# Maturing a nanobody against a bacterial NTF2-family protein

The target is a nuclear transport factor 2 (NTF2) family protein from bacteria.

Target: MNHFIQLLEEELLSADVRQSREKMDQFLSADFFEFGSSGKTYDKKSVLENLRQLELKNSQIADFTIVVEEESLVICSYRLLLNSFPHSFRSSVWCNNNDEWQMRFHQASKID

Starting nanobody, numbered sequentially along the chain: EVQLVESGGGLVQAGGSLRLSCVASGISLSRLTLAWYRQPPGNERDWVATIINRDPKYADSVKGRFTVSRDNAKNTLYLQMNSLEPEDTATYYCWDRSRDIWGQGTLVTVSS

Here is the predicted structure of the unmutated complex.
């Protein structure tokens, strides 16, 4: 059994969503921003303009944890695996906006 | 206690239409990851459709004929079934993936 936020994170990692401007727009809040694993920052506009660069091969979520859960806010963390190898630690803030859960913030820290 | 209750099944002629409803209680629909499954007589349950936020997905056998939708204000998931064929005869279930909870099912019989 997986928490519904883990299922949303998995959907966002899918090629179907990551390569679709329309679907990505629906999953990200208007004020979304993130710190990428390379140390660069991205906002919603830059993510939507650069979808081809967001492809993640054979991604898997490990050690998914709910850090905070409130009625309209969830903070989660997990380890991202690419091709079954550890890639990064991730944290996300999800907000419920008008009965839709959207990602407000994401941070990746590369695993060495 | 989370419960799912399907309705709207019945007998319909080939080429006809039906709309199924799945009403959730005990939790907001926004916190569920719901899908439609069907079980033809004497067979296993087969996936039909899923919707996450506003992103629907369909089994190949129903694409273009079935439409899944949700109404969060009514806490209800819908399955609009058009151009029904005898092969669509089954008990239709809604399922919450995150909790592995099934409804009781609603029988659809499509006569030739």
């Amino acid at each position: 059994m997986n928490h519904f936020i883990q299922l949303l994170e998995e959907e966002l990692l899918s090629a179907d969503v990551r390569q679709s401007r329309e679907k990505m727009d629906q999953f990200l809040s208007a004020d979304f921003f993130e710190f990428g694993s390379s140390g660069k920052t991205y906002d919603k506009k830059s993510v939507l303009e650069n979808l081809r660069q967001l492809e993640l091969k054979n991604s898997q979520i490990a050690d998914f944890t709910i850090v905070v859960e409130e009625e309209s806010l969830v903070i989660c963390s997990y380890r991202l695996l690419l091709n079954s190898f550890p890639h990064s630690f991730r944290s996300s803030v999800w907000c419920n906006n008008n009965d839709e859960w959207q990602m407000r913030f994401h941070q990746a820290s590369k695993i060495d | 206690e989370v419960q799912l209750v399907e309705s709207g099944g019945g007998l319909v002629q080939a080429g006809g239409s039906l709309r199924l409803s799945c009403v959730a209680s005990g939790i907001s629909l926004s916190r569920l990851t719901l899908a439609w499954y069907r079980q033809p007589p004497g067979n296993e349950r087969d996936w039909v459709a899923t919707i996450i936020n506003r992103d629907p997905k369909y089994a190949d056998s129903v694409k273009g004929r079935f439409t899944v939708s949700r109404d969060n204000a009514k806490n209800t998931l819908y399955l609009q079934m058009n151009s029904l064929e005898p092969e669509d005869t089954a008990t239709y279930y809604c399922w919450d993936r995150s909790r592995d909870i099934w409804g009781q099912g609603t029988l659809v019989t499509v006569s030739s």

All structures and binding outcomes here are computed from models of the two proteins together; none is measured.

## Round 1: Asp55→Ser

The first reference is the starting nanobody, and the mutation is Asp55→Ser in CDR2. Predicted binding is about the same, so the reference stays as it was. The binder's Asp55 forms a salt bridge with target Lys23, but it also sits near two target acids, Glu11 and Asp16. Ser55 keeps only slight contact with target Lys23 and Gln26. Losing an attraction and a repulsion together may roughly cancel out.

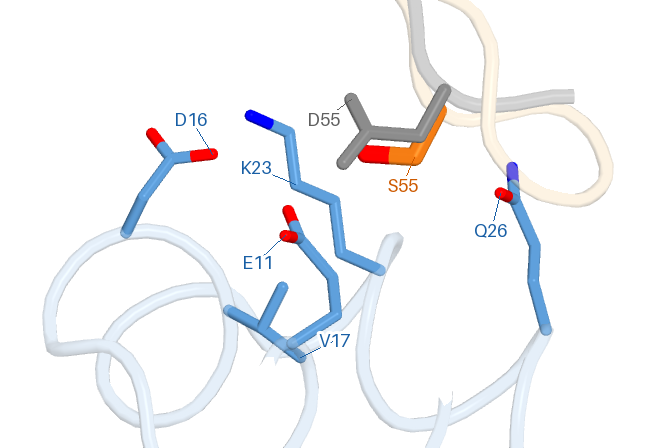
Asp55→Ser with target Glu11, Asp16, Val17, Lys23 and Gln26; the old side chain is gray, the new one orange and the target's residues blue. Throughout, dashed lines are the polar contacts of just the one model drawn; the description keeps to bonds found in a majority of the models.

## Round 2: Asn53→Gln

Asn53→Gln, also in CDR2, comes out ahead in the prediction and becomes part of the reference. Asn53 uses its side chain to hydrogen-bond to the backbone of target Trp101. Gln53 keeps that bond and adds contact with target Phe27, while neighboring Arg54 loses some of its contact with target Glu100. Glutamine has the same amide group on a longer side chain, which probably lets it hold the old bond and reach more of the surface.

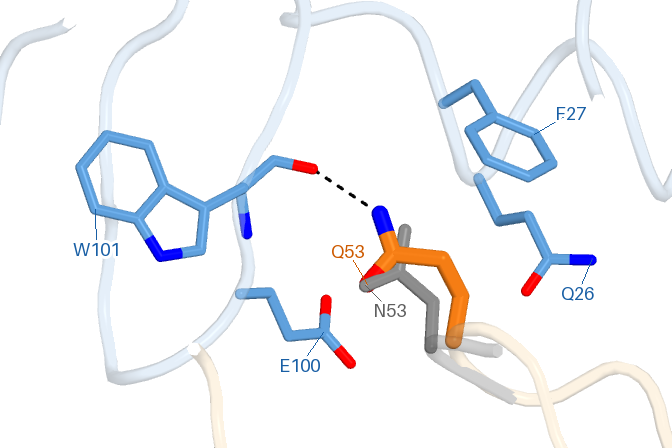
Asn53→Gln with target Gln26, Phe27, Glu100 and Trp101.

## Round 3: Ser28→Gly and Asp55→Ser

Ser28→Gly in CDR1 joins Asp55→Ser, now tried beside Gln53. The pair is predicted to bind better than the reference, and both mutations carry forward. Ser28 only grazes target Asp99, and Gly28 has no steady contact. Ser55 gives up the salt bridge to target Lys23 but still touches that residue, and it hydrogen-bonds to target Gln26. Elsewhere, the binder's Ser30 gains a hydrogen bond to target Trp101, and Gln53 gains one to the backbone of target Gln26.

Removing the acid near target Glu11 and Asp16 may help, but Asp55→Ser alone changed little in the starting nanobody. The credit therefore belongs to the pair.

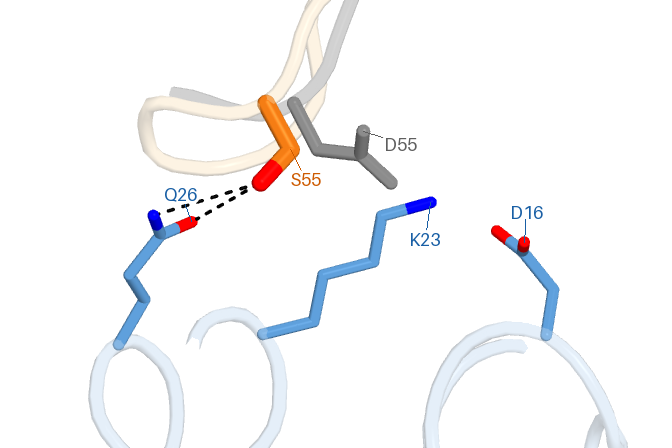
Asp55→Ser with target Asp16, Lys23 and Gln26.

## Round 4: Thr33→Val and Pro56→Ile

Thr33→Val in CDR1 and Pro56→Ile in CDR2 together give a predicted gain, and both enter the reference. Val33 touches target Leu7, as Thr33 does; a fully nonpolar side chain plausibly suits that leucine better. Neither Pro56 nor Ile56 has a steady target contact.

The surroundings shift too. Ser30 now reaches target Trp101 through a backbone hydrogen bond instead of its side chain. Gln53 trades its bond to the Gln26 backbone and its contact with Phe27 for contacts with target Leu8 and Glu100. The two mutations are never separated, so their shares remain unknown.

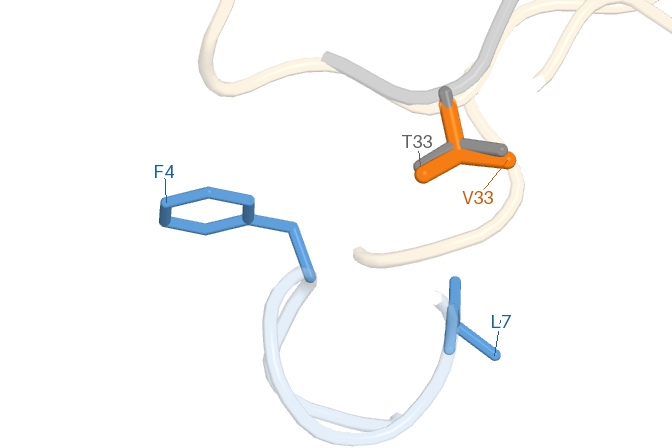
Thr33→Val with target Phe4 and Leu7.

## Round 5: Lys57→His

Lys57→His, in CDR2, leaves predicted binding about level, and the reference is unchanged. Lys57 forms salt bridges with target Glu11 and Asp16. His57 instead touches and hydrogen-bonds to Glu11, which may make up for much of the lost charge pairing. Farther away, the backbone-to-backbone hydrogen bond between the binder's Ser98 and target Asn2 disappears from the model.

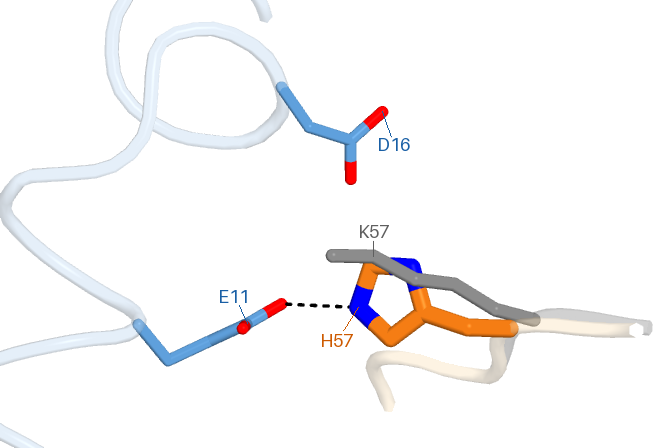
Lys57→His with target Glu11 and Asp16.

## Round 6: Ser98→Thr

Ser98→Thr, in CDR3, is predicted to bind worse than the reference, so Ser98 stays. In the reference, Ser98 touches target Phe4 and shares a backbone-to-backbone hydrogen bond with target Asn2. Thr98 keeps the Phe4 contact but loses that bond. The binder's Ser30 also loses its hydrogen bond to target Asn96, while Ser55 gains contact with target Phe27. Threonine's extra bulk may be what disturbs this close fit.

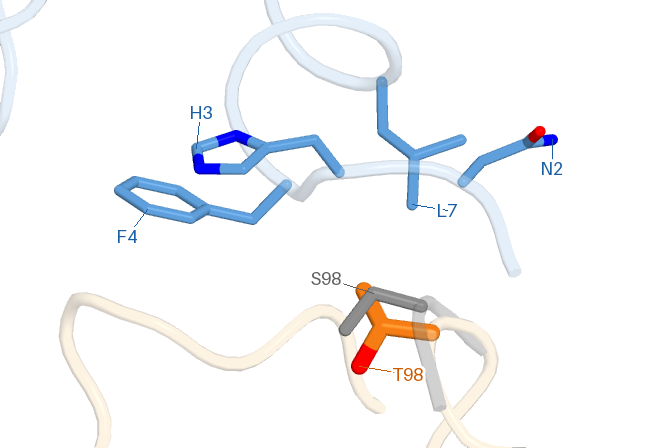
Ser98→Thr with target Asn2, His3, Phe4 and Leu7.

## Round 7: Ser30→Arg and Ser98→Gly

With Ser30→Arg in CDR1 and Ser98→Gly in CDR3, the nanobody comes out behind in the prediction; neither mutation is kept. Arg30 gains a salt bridge with target Asp99 and keeps the backbone bond to Trp101, but loses the hydrogen bond to target Asn96. Gly98 retains the backbone bond to Asn2 and, having no side chain, loses contact with Phe4. Ser55 also loses its hydrogen bond to target Glu11, and framework residue Asn72 its contact with Asp99. The new charge pair evidently does not compensate, though the round cannot say which mutation costs more.

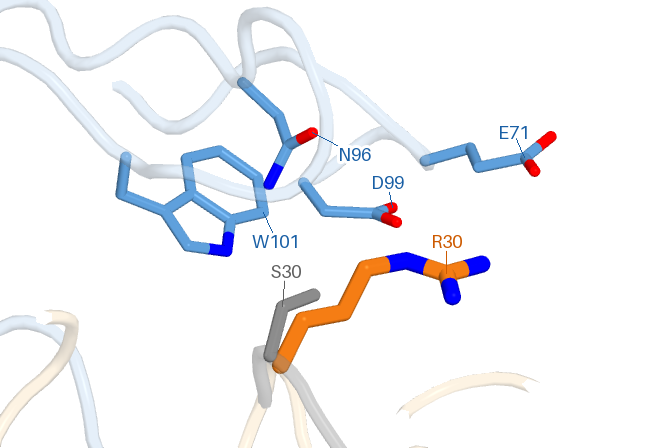
Ser30→Arg with target Glu71, Asn96, Asp99 and Trp101.

## Round 8: Ser55→Arg

Ser55→Arg is predicted to diminish binding, and the reference keeps Ser55. In the current model, Ser55 hydrogen-bonds to target Glu11. Arg55 appears to offer more: salt bridges with Glu11 and Asp16, plus contacts with target Lys23 and Phe27. Yet it also brings a positive charge close to that of Lys23, and this repulsion may offset the gains. A longer list of contacts does not guarantee a better prediction.

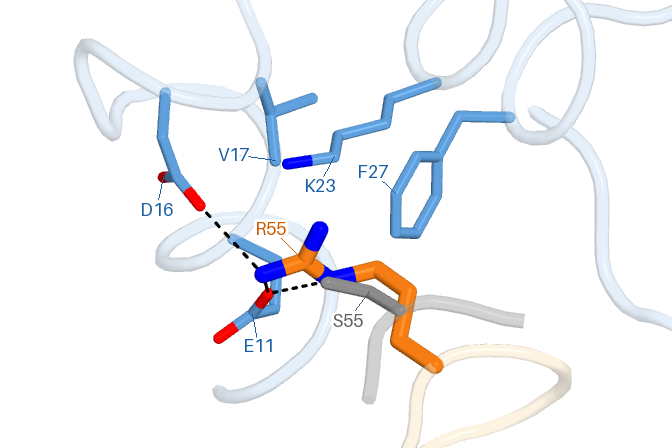
Ser55→Arg with target Glu11, Asp16, Val17, Lys23 and Phe27.

## Round 9: Arg54→Met and Arg99→Tyr

Arg54→Met in CDR2 and Arg99→Tyr in CDR3 together bring a predicted loss, leaving the reference in place. Arg54 touches target Gln26 and Glu100 and forms a salt bridge with Glu100. Met54 still touches both but, being uncharged, cannot form the salt bridge, a likely part of the cost. Tyr99 makes only faint contact with target Met1, which Arg99 touches more fully. Ser30 also loses its backbone bond to Trp101, and Ser98 exchanges its backbone bond to Asn2 for one made by its side chain. The two mutations' effects cannot be separated.

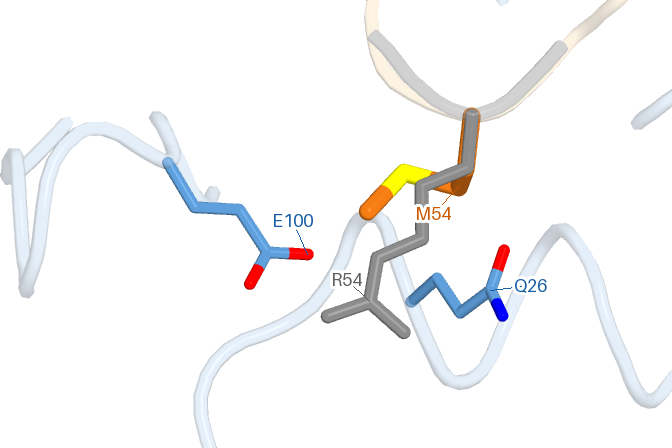
Arg54→Met with target Gln26 and Glu100.

## Round 10: Ser55→Asn

Ser55→Asn makes no real difference to predicted binding, so Ser55 remains in the reference. Asn55 hydrogen-bonds to target Glu11, Asp16 and Lys23 and also touches Lys23, whereas Ser55 bonds only to Glu11. Asparagine is polar and uncharged, so it can sit among both acids and the lysine without clear repulsion. The contacts do not explain why the additional bonds bring no gain.

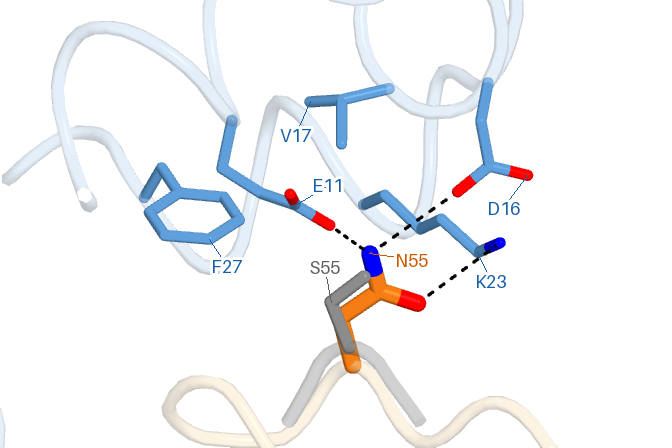
Ser55→Asn with target Glu11, Asp16, Val17, Lys23 and Phe27.

## Round 11: Ile52→Leu and Arg54→Gly

Ile52→Leu and Arg54→Gly, both in CDR2, are together predicted to bind far more weakly, and neither carries forward. Leu52 keeps the contact with target Glu11 and adds one with Leu8. Gly54 loses the salt bridge to Glu100 and retains only a trace of contact with Gln26. Nearby, Gln53 swaps contact with Glu100 for contact with Phe27. Loss of the arginine side chain is the likelier cause, but the pair does not prove it.

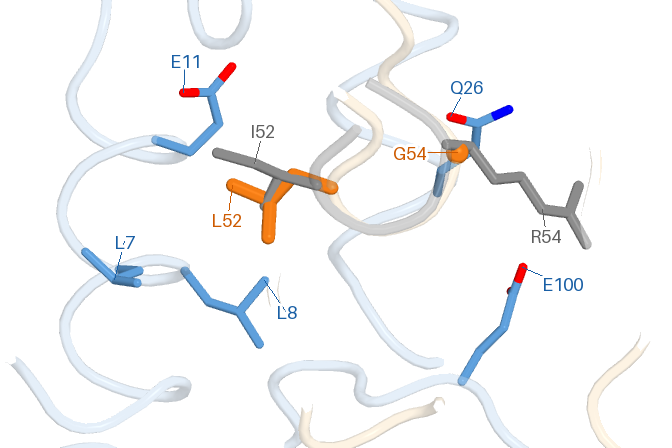
Ile52→Leu and Arg54→Gly with target Leu7, Leu8, Glu11, Gln26 and Glu100.

## Round 12: Ser55→Lys and Arg97→Thr

Ser55→Lys in CDR2 and Arg97→Thr in CDR3 produce a large predicted loss, and the reference stands. Lys55 forms salt bridges with target Glu11 and Asp16 and touches Val17, but it lies close to the like charge of Lys23. Arg97 rests against target Leu7; the shorter Thr97 makes only marginal contact with Leu7 and Met1. Ser98 also loses contact with Phe4. Repulsion at one site and lost reach at the other may both contribute.

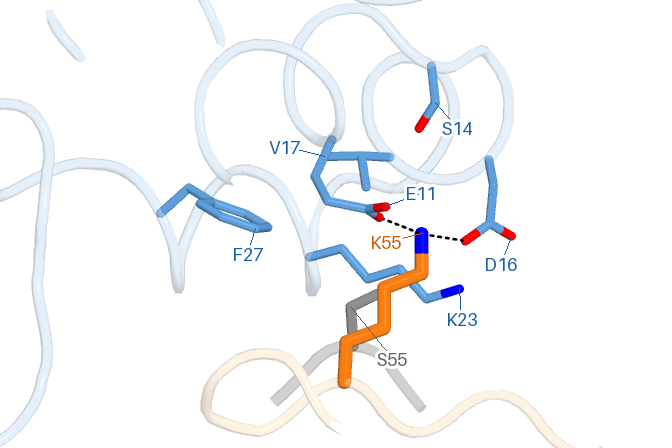
Ser55→Lys with target Glu11, Ser14, Asp16, Val17, Lys23 and Phe27.

## Round 13: Ser55→Asn and Arg97→Gln

Ser55→Asn, now paired with Arg97→Gln, comes out roughly even with the reference, which does not change. Asn55 again hydrogen-bonds to target Glu11, Asp16 and Lys23. Gln97 keeps the contact with target Leu7, and Gln53 gains one with Phe27. Glutamine is long enough to preserve the Leu7 contact, which suggests that a positive charge at position 97 is not essential.

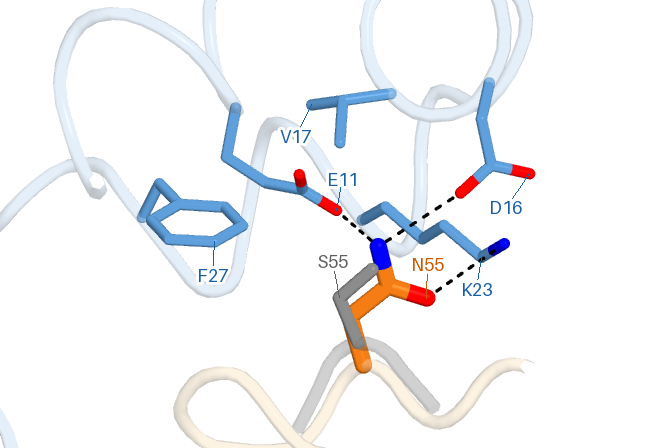
Ser55→Asn with target Glu11, Asp16, Val17, Lys23 and Phe27.

## Round 14: Arg54→Ser and Ser55→Pro

The neighboring mutations Arg54→Ser and Ser55→Pro are predicted to bind far worse as a pair, so both are set aside. Ser54 still touches target Gln26 but loses the contact and salt bridge with Glu100. Pro55 touches Phe27 but loses Ser55's hydrogen bond to Glu11. Ser98 loses contact with Phe4 as well. Two polar links to target acids vanish together, a plausible reason for the drop, though their separate costs are unknown.

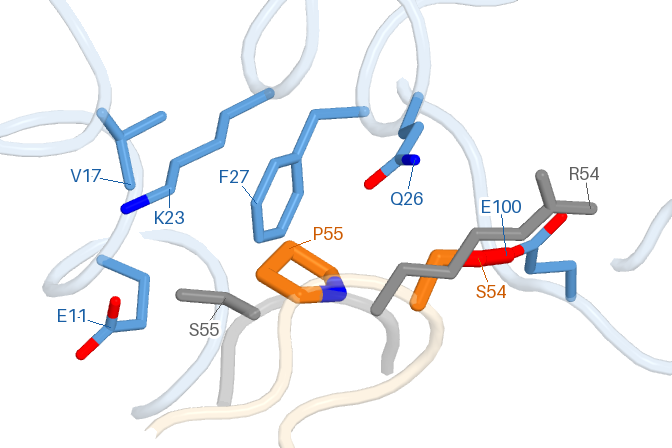
Arg54→Ser and Ser55→Pro with target Glu11, Val17, Lys23, Gln26, Phe27 and Glu100.

## Round 15: Arg31→Ile and Arg97→Asn

Arg31→Ile in CDR1 and Arg97→Asn in CDR3 together sharply diminish predicted binding; the reference is retained. Arg31 touches target Phe4 and Trp101, forms a salt bridge with Glu69, and hydrogen-bonds to the backbone of Glu70 and Glu71. Isoleucine can form neither the salt bridge nor the side-chain hydrogen bonds, which probably matters. The variant's modelled placement is too uncertain for its new contacts to be read.

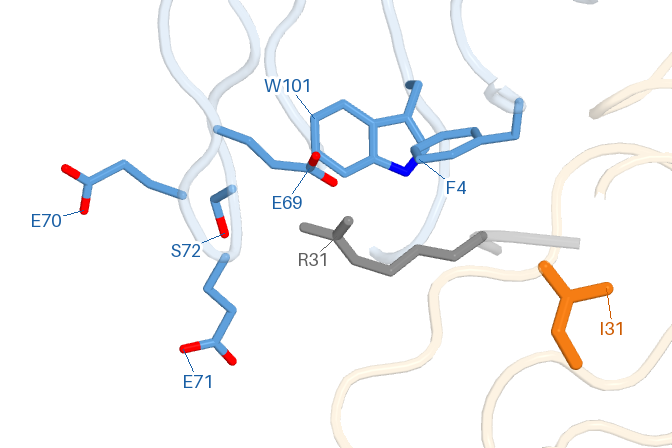
Arg31→Ile, laid onto the earlier design's pose, with target Phe4, Glu69, Glu70, Glu71, Ser72 and Trp101.

## Round 16: Arg31→Leu and Ser98→Phe

Arg31→Leu and Ser98→Phe also cause a large predicted loss, and neither is adopted. Leucine, like isoleucine, cannot replace Arg31's charge or hydrogen bonds. Phe98 puts a large aromatic ring where a small serine meets target Asn2 and Phe4. Again the modelled placement is unreliable, so the loss cannot be divided between the two positions.

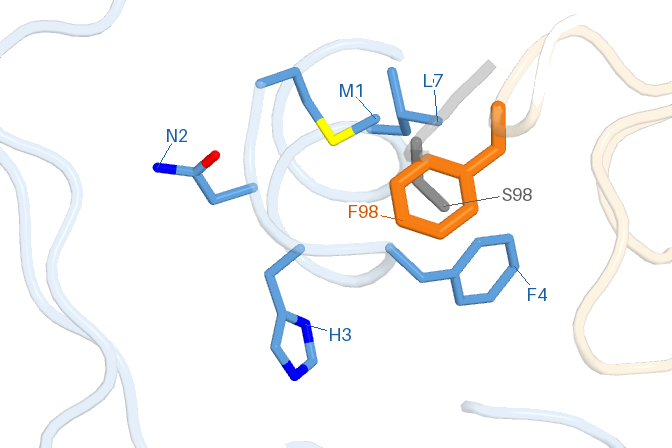
Ser98→Phe with target Met1, Asn2, His3, Phe4 and Leu7.

## The overall best

The best design is the reference set in round 4, carrying Ser28→Gly, Thr33→Val, Asn53→Gln, Asp55→Ser and Pro56→Ile. Its predicted binding is far better than that of the starting nanobody.

Final nanobody: EVQLVESGGGLVQAGGSLRLSCVASGIGLSRLVLAWYRQPPGNERDWVATIIQRSIKYADSVKGRFTVSRDNAKNTLYLQMNSLEPEDTATYYCWDRSRDIWGQGTLVTVSS

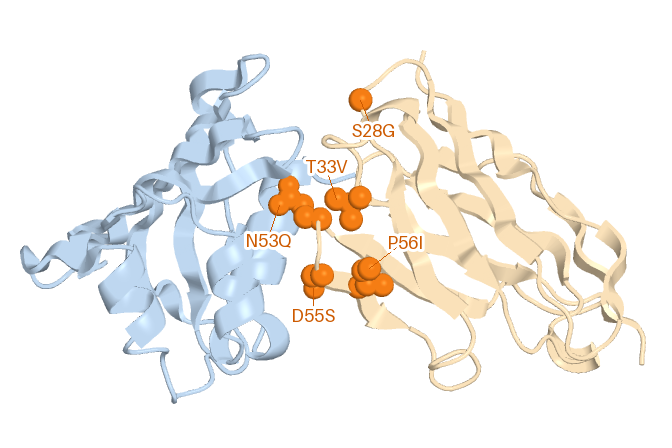
The whole final complex, with the target pale blue, the binder pale orange and the side chains that differ from the start shown as orange spheres.

## What this target wants from a binder

The predictions favor keeping arginine at binder positions 31 and 54, where it pairs with target Glu69 and Glu100. Every replacement tried at either position loses ground, though always alongside another mutation.

Position 53 favors a long, uncharged amide: glutamine is the one gain here that a single mutation isolates. Position 55 favors a small, polar, uncharged side chain. Serine and asparagine perform alike, while arginine does worse on its own, probably because target Lys23 lies near the acids. Lysine and proline also fare badly there, but only in pairs.

Position 98 favors serine; even threonine costs binding in the prediction. Position 33 appears to accept a small nonpolar residue against target Leu7, though valine was tested only with Ile56. Position 57 tolerates lysine or histidine near target Glu11, and position 97 seems to need reach toward Leu7 more than charge.

The patterns to avoid are losing the arginines that pair with target acids, adding positive charge beside Lys23, and adding bulk at position 98.